An arginine on one of the helices of F165, a bacterial protein, offers a binder both a positive charge to pair with and a long stem to lean against. Beside it lie leucines, asparagines and an exposed strand edge. This site was the target for a nanobody, edited step by step, each time from the best design so far, called the reference.

The target, possibly a single domain of F165: MTGRQDIVVSDDQIQVVVNRQNSQRPQQLYRNLQRLGIRNVHFIPLLEHDRNGMLTEDSLCSADWGRFLNSVFDIWVREDIQRISVRLFG

The starting nanobody: EVQLQESGGGLVQAGGSLRLSCAASGSLDNFDLLGWYRQAPGKQREVVAVILGDGAALYVDSVKGRFTISRDNAKNTVYLQMNSLKPEDTAVYYCNVDDDDDGDRNEWGKGTLVTVSS

Computed backbone of the complex, before any changes:
Amino acid sequence: MTGRQDIVVSDDQIQVVVNRQNSQRPQQLYRNLQRLGIRNVHFIPLLEHDRNGMLTEDSLCSADWGRFLNSVFDIWVREDIQRISVRLFG
Amino acid sequence: EVQLQESGGGLVQAGGSLRLSCAASGSLDNFDLLGWYRQAPGKQREVVAVILGDGAALYVDSVKGRFTISRDNAKNTVYLQMNSLKPEDTAVYYCNVDDDDDGDRNEWGKGTLVTVSS
Repeated sequence: MTGRQDIVVSDDQIQVVVNRQNSQRPQQLYRNLQRLGIRNVHFIPLLEHDRNGMLTEDSLCSADWGRFLNSVFDIWVREDIQRISVRLFG
Repeated sequence: EVQLQESGGGLVQAGGSLRLSCAASGSLDNFDLLGWYRQAPGKQREVVAVILGDGAALYVDSVKGRFTISRDNAKNTVYLQMNSLKPEDTAVYYCNVDDDDDGDRNEWGKGTLVTVSS
């Protein structure tokens, strides 16, 4: 079983850019982070503007960002509060 | 079941670039985590960059902006483009693929050594 349980006891912070598409499945995204063995996470909302000053289709609006964080928080507090550092929850 | 072969490692001076390739013996379509990990001497293996099943890429802070992960499904290959290399990037780099629905679908390559000299 070489290497599987040894993945990532890492002090490095992992940045995860949250866009419109991946914000729709916060539980799936968080479960994948757990599987990676990540211990330090920083979620960053994607905010891009086009030449007219309008948010792009991939950009994350405030309501979706809030719903994403709430869903992730619910999993994190139940399962990982002492194992994974999430910068915003800290 | 799926075998992974890394290539592209070598000796490079700081500031240089390398492109790592991970060729799979079969289709990568059934995996929802595809990624690169590295292990420096005396350290544990750590995540470098991963492509998730929805196509999103994630990076550890230390490589963000310098490394780019990508995949070519037609060639069953995952790439890591490494730019602006630093001595602290010296490590054995491993390719890994993983399937959420089956715990037996975690596959590792043998690794390729990257040495960055100052």

Residues are numbered sequentially along each chain, without an antibody numbering scheme. All structures here were predicted, and the binding outcomes were computed from their interfaces rather than measured.

At the start, the binder's D32, D98 and D100 formed salt bridges with that arginine, the target's R35. CDR2 and the neighboring framework followed the target's strand edge around Q15, while the binder's L33 and V50 rested against target L36.

## Step 1: D104E

D104E in CDR3 left predicted binding unchanged. The aspartate had only grazed the target's R4, and the longer glutamate found no lasting partner, so there was probably little at stake. The starting design remained the reference.

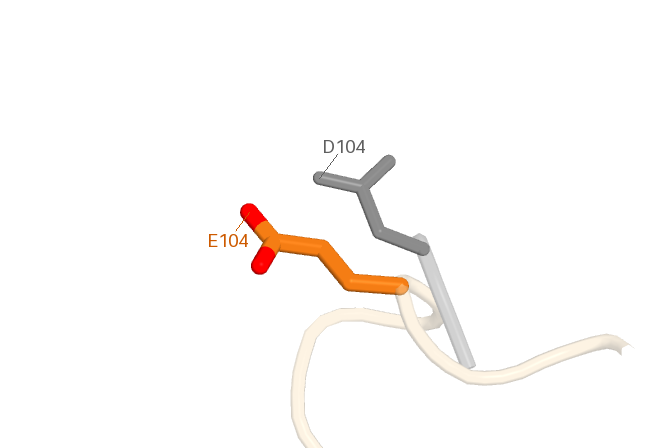
D104E with the old binder laid onto the new pose, old side chain gray and new orange; target residues, blue in these close-ups, are too distant to appear. In every panel, a dashed line is a polar contact in that particular model; only those that persist from model to model count as bonds in the text.

## Step 2: L58R

L58R in CDR2 was predicted to impair binding and was dropped. Leucine had nestled against the target's I14 and V16, whereas with arginine the model could not place the binder reliably. A charged group is probably a poor match for that greasy patch.

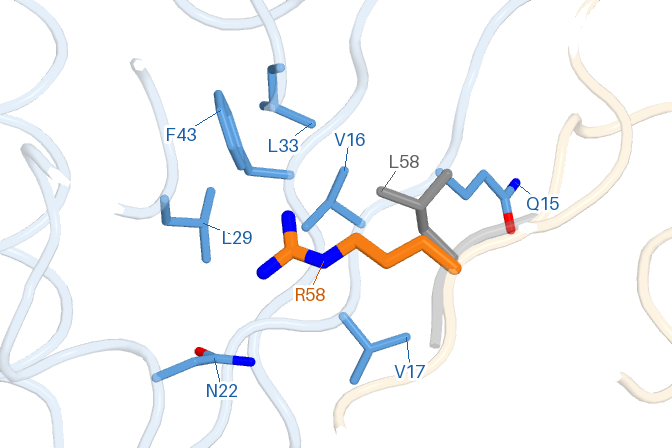
L58R laid onto the earlier design's pose, near target Q15, V16, L29 and L33.

## Step 3: D32Y, D54L and D99E

Together, D32Y, D54L and D99E made no clear difference to predicted affinity and were not kept. In CDR1, Y32 gave up the salt bridge to target R35 and merely brushed N32. In CDR2, L54 traded contact with target N22 for R25, Q28 and L29. Position 99 in CDR3 went from grazing R35 to having no regular partner. Gains and losses may have canceled.

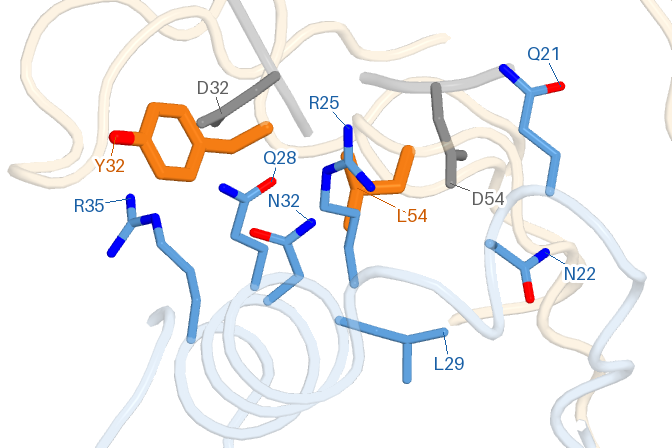
D54L and D32Y with target N22, R25, Q28, L29, N32 and R35.

## Step 4: A56T

With A56T in CDR2, the design came out far ahead in the prediction and became the reference. Local contacts do not explain this: alanine had skimmed the target's N22, and threonine held no consistent contact. Elsewhere, the binder's S62 and W108 gained hydrogen bonds to target D12 and D6, respectively. The branched side chain may have steadied the loop and changed how the binder sat.

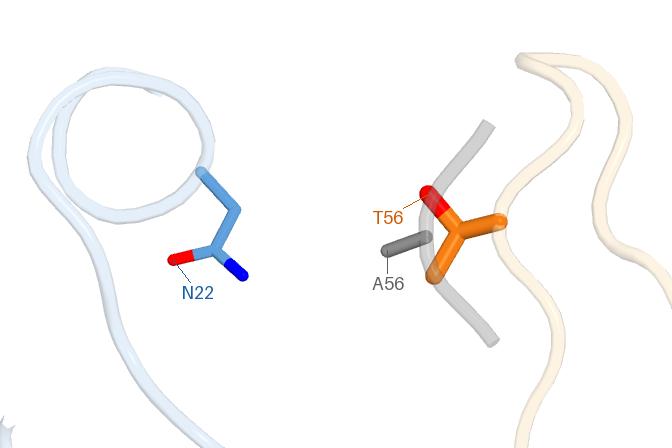
A56T beside target N22.

## Step 5: L33E, L52Y and N96W

Predicted affinity fell with L33E, L52Y and N96W, and all were discarded. In CDR1, E33 left the target's R35 and L36 for a salt bridge with R4. Y52 in CDR2 still met target N32, while W96 in CDR3 replaced a hydrogen bond to R4 with packing against G3 and R4. The binder also lost its D32 salt bridge to target R35 and hydrogen bonds to D12 and Q13. No single edit can be blamed.

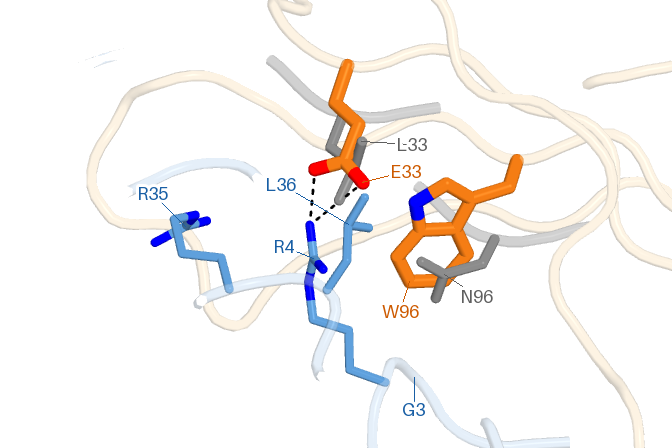
L33E and N96W with target G3, R4, R35 and L36.

## Step 6: V50F

V50F in CDR2 made the nanobody less likely to bind, by the model, so valine stayed. It had sat against the target's L36, a contact phenylalanine failed to keep, and the salt bridge from binder D32 to target R35 also disappeared. The ring may be too bulky for this spot.

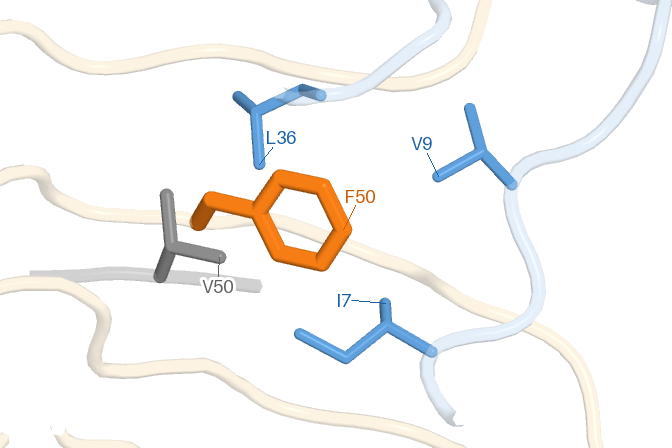
V50F with target I7, V9 and L36.

## Step 7: L33V, A57R and Y59D

The combination of L33V, A57R and Y59D was predicted to improve binding and became the reference. In CDR1, V33 kept contact with target L36 and exchanged R35 for N32. In CDR2, R57 lightly touched target Q15 and V16, where alanine had lacked a regular partner. D59 made a backbone-to-backbone hydrogen bond with Q15, which tyrosine had only skimmed in the previous reference. Closer strand pairing may have helped, but the credit belongs to the set.

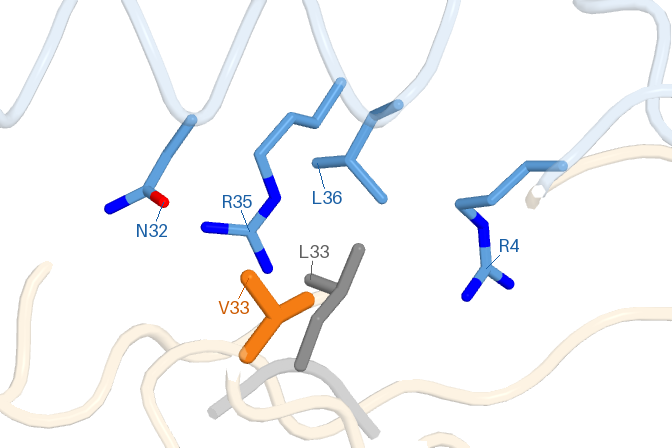
L33V with target R4, N32, R35 and L36.

## Step 8: L52V

L52V in CDR2 sharply reduced predicted binding and was rejected. Both side chains lay against the target's N32, but the binder's V33 lost its hold on target L36. Leucine's reach and shape may support the packing nearby, though this small change in contacts hardly explains so large a drop.

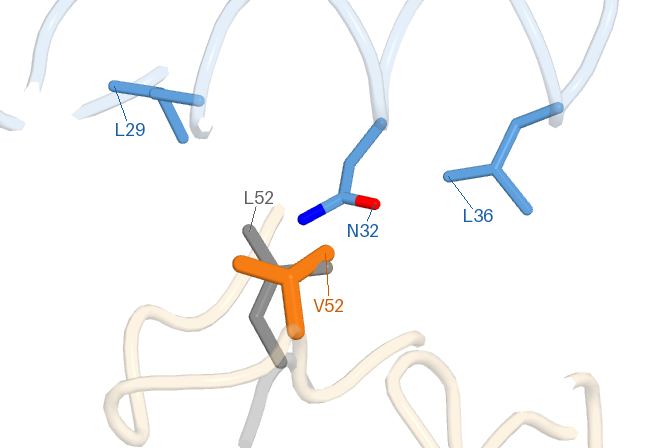
L52V with target L29, N32 and L36.

## Step 9: D54H

The D54H variant came out behind in the prediction and was set aside. In this reference, the CDR2 aspartate formed a salt bridge with the target's R25, while histidine only brushed Q21. The likely cost was giving up a charge pair with little in return.

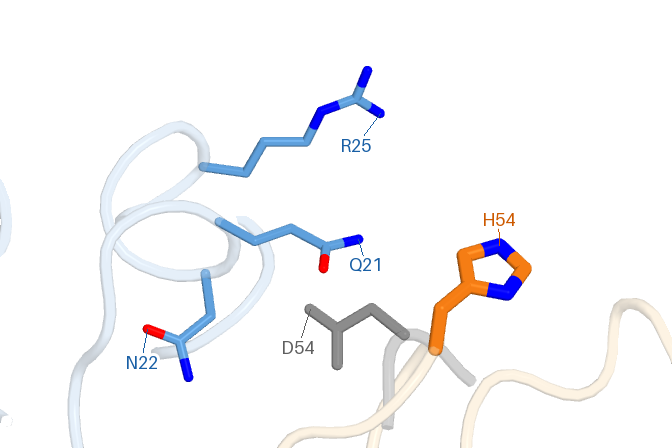
D54H with target Q21, N22 and R25.

## Step 10: D100E

Predicted binding held level with D100E in CDR3, and the reference stood. Aspartate had rested against the target's R35, and glutamate added a salt bridge to that contact. Exposed charge pairs often earn little because water competes for both partners, which may apply here.

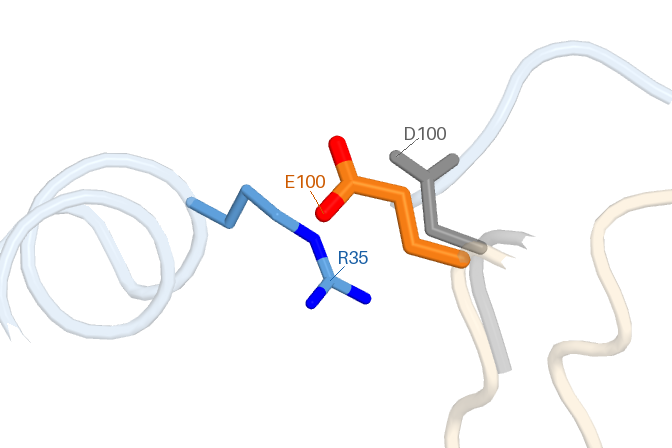
D100E beside target R35.

## Step 11: D54Y

D54Y raised predicted affinity and gave a new reference. In place of the salt bridge, tyrosine spread across the target's Q21, N22 and R25, hydrogen bonding to R25 and, through its backbone, to N19. The binder's G55 also gained a backbone hydrogen bond to target N19, and R57 paired its backbone with V17. Better seating of CDR2 along the strand apparently outweighed the loss of helix contacts from binder V33, L52 and L58.

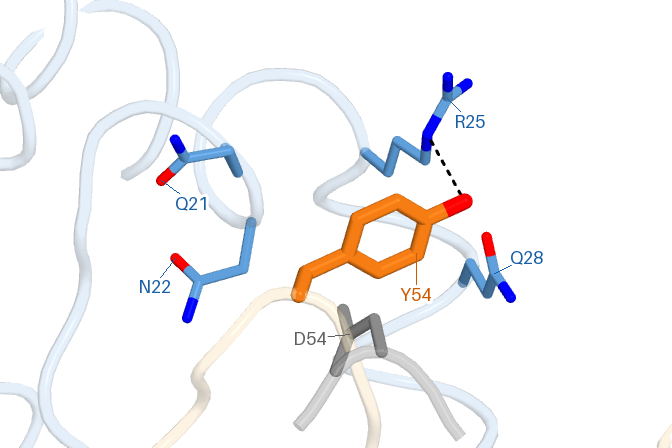
D54Y with target Q21, N22, R25 and Q28.

## Step 12: L58V

After L58V, the nanobody was about as likely to bind, by the model, and leucine was retained. The shorter valine only skimmed the target's I14, Q15 and V16, where leucine had fitted against I14 and V16. Set beside the arginine result, this suggests that a nonpolar side chain matters more here than a snug fit.

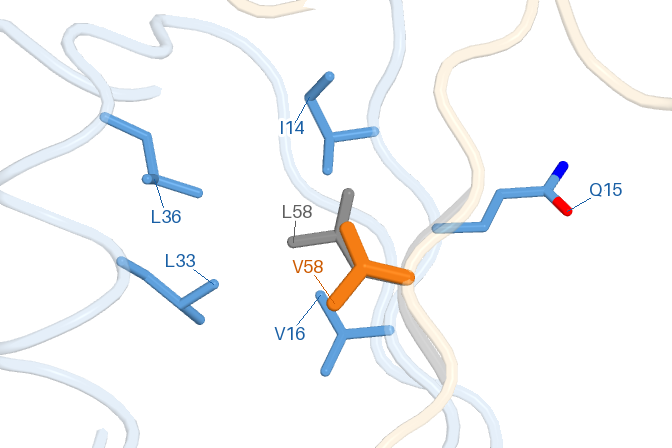
L58V with target I14, Q15, V16, L33 and L36.

## Step 13: D100V

D100V neither raised nor lowered predicted affinity appreciably and was not adopted. By now the aspartate only grazed the target's Q28, N32 and R35, while valine leaned on R31 and R35. With glutamate and valine both tolerated, position 100 did not seem to depend on charge.

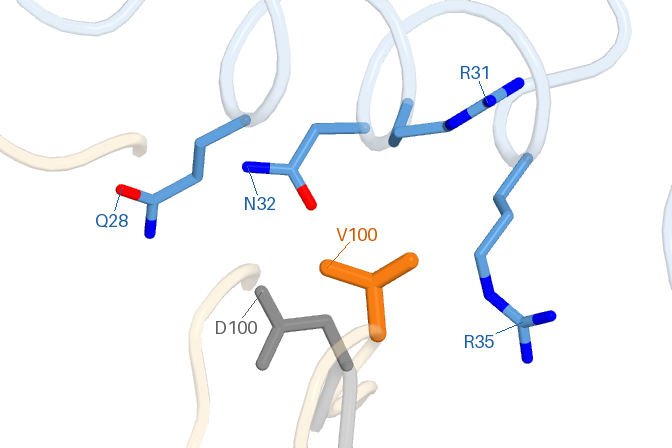
D100V with target Q28, R31, N32 and R35.

## Step 14: G55S

G55S in CDR2 put the design far behind in the prediction, so glycine stayed. Its backbone had hydrogen bonded to the target's N19, and serine yielded no dependable pose. Glycine can adopt backbone angles that strain other residues, and this turn may need that freedom or simply lack room for a side chain.

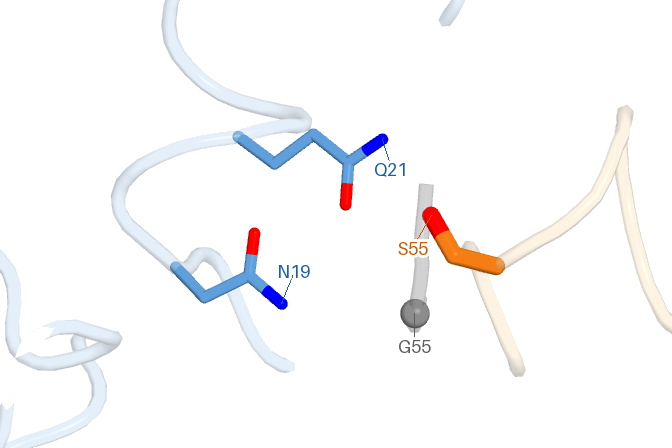
G55S with target N19 and Q21.

## Step 15: T56S

Predicted affinity fell steeply with T56S, which was discarded. In this reference threonine hydrogen bonded to the target's N22, but with serine the binder's placement became uncertain. Serine keeps the hydroxyl and lacks only a methyl group. Together with threonine's advantage over alanine, that points to the branched shape as a likely support for the loop.

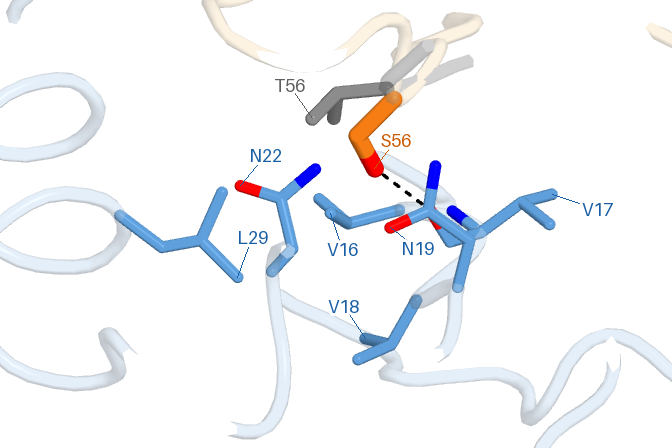
T56S with target V16, V17, N19, N22 and L29.

## Step 16: L58P, D59Y and D100F

Combining L58P, D59Y and D100F was predicted to impair binding, and none was carried forward. P58 kept contact with target V16 but lost I14, while Y59 preserved the backbone bond to Q15. F100 replaced aspartate's light touches with packing against target R4, N32, R35 and L36, and the whole pose shifted. Proline often distorts strands, but the new rings at 59 and 100 could also have contributed.

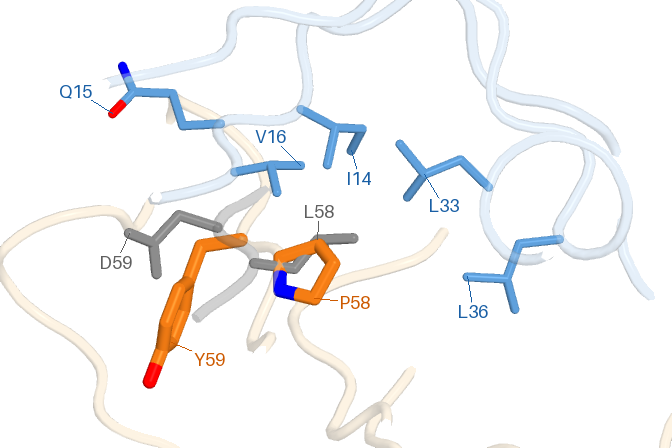
L58P and D59Y with target I14, Q15, V16, L33 and L36.

## Step 17: Y54F, G55E and T56D

Predicted binding was greatly reduced by Y54F, G55E and T56D, leaving the reference in place. The original residues had hydrogen bonded to the target's N19, N22 and R25, and the variant could not be positioned with confidence. The result fits the earlier sensitivity of positions 55 and 56, and says little about phenylalanine alone.

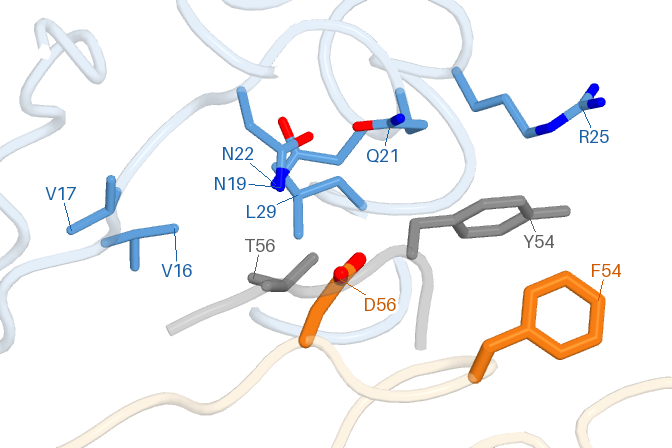
Y54F and T56D laid onto the earlier design's pose, near target N19, Q21, N22 and R25.

## Step 18: D32E, Y54N and D99T

The design carrying D32E, Y54N and D99T came out behind in the prediction and was dropped. E32 turned a glancing contact with target Q28 into a hydrogen bond, and T99 lost a faint touch on R35. N54 only brushed target Q21 and N22, while the backbone bonds from binder G55 and R57 to target N19 and V17 vanished. Losing tyrosine plausibly loosened CDR2, though this step did not isolate it.

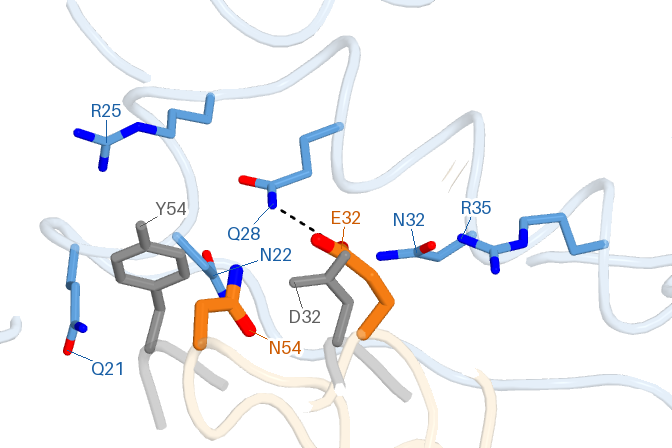
Y54N and D32E with target Q21, N22, R25, Q28, N32 and R35.

## Step 19: Y54L

Y54L left predicted affinity about where it was, so tyrosine remained. Leucine gave up the contacts with target Q21 and R25 but still lay against N22 and kept the backbone hydrogen bond to N19. Seating the loop may therefore matter more than tyrosine's bond to R25.

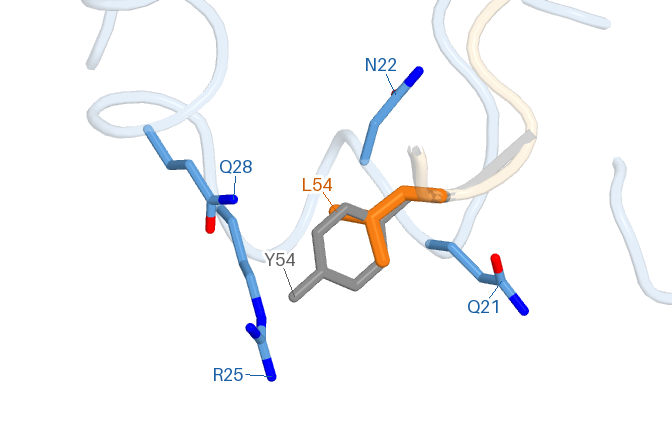
Y54L with target Q21, N22, R25 and Q28.

## The resulting design

The best design was the reference from step 11, carrying L33V, D54Y, A56T, A57R and Y59D. It came out far ahead of the start in the prediction, with a confidently modelled interface.

Its sequence: EVQLQESGGGLVQAGGSLRLSCAASGSLDNFDVLGWYRQAPGKQREVVAVILGYGTRLDVDSVKGRFTISRDNAKNTVYLQMNSLKPEDTAVYYCNVDDDDDGDRNEWGKGTLVTVSS

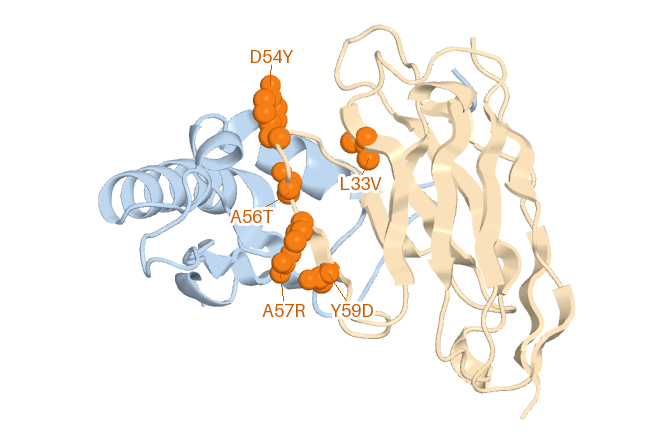
The final complex, target pale blue and binder pale orange, with side chains that differ from the start as orange spheres.

## What this target wants

The predictions favor a binder that follows the target's strand edge, with the backbones of binder positions 57, 59 and 61 pairing with target V17, Q15 and Q13. The turn leading into that stretch was the most demanding part. It did best with tyrosine or leucine at 54 against target N22, glycine at 55 beside N19 and threonine at 56.

Around it, the model favors modest nonpolar side chains: valine at 50 against target L36, leucine at 52, and leucine or valine at 58 by target I14 and V16. The framework adds contacts along target I7 to D12, and binder D98 keeps a salt bridge to R35, although position 100 needed no charge and lengthening the acid at 104 gained nothing.

The changes to avoid, according to the predictions, are phenylalanine at 50, valine at 52, histidine at 54, arginine at 58 and a replacement for G55 or T56, even one as small as serine.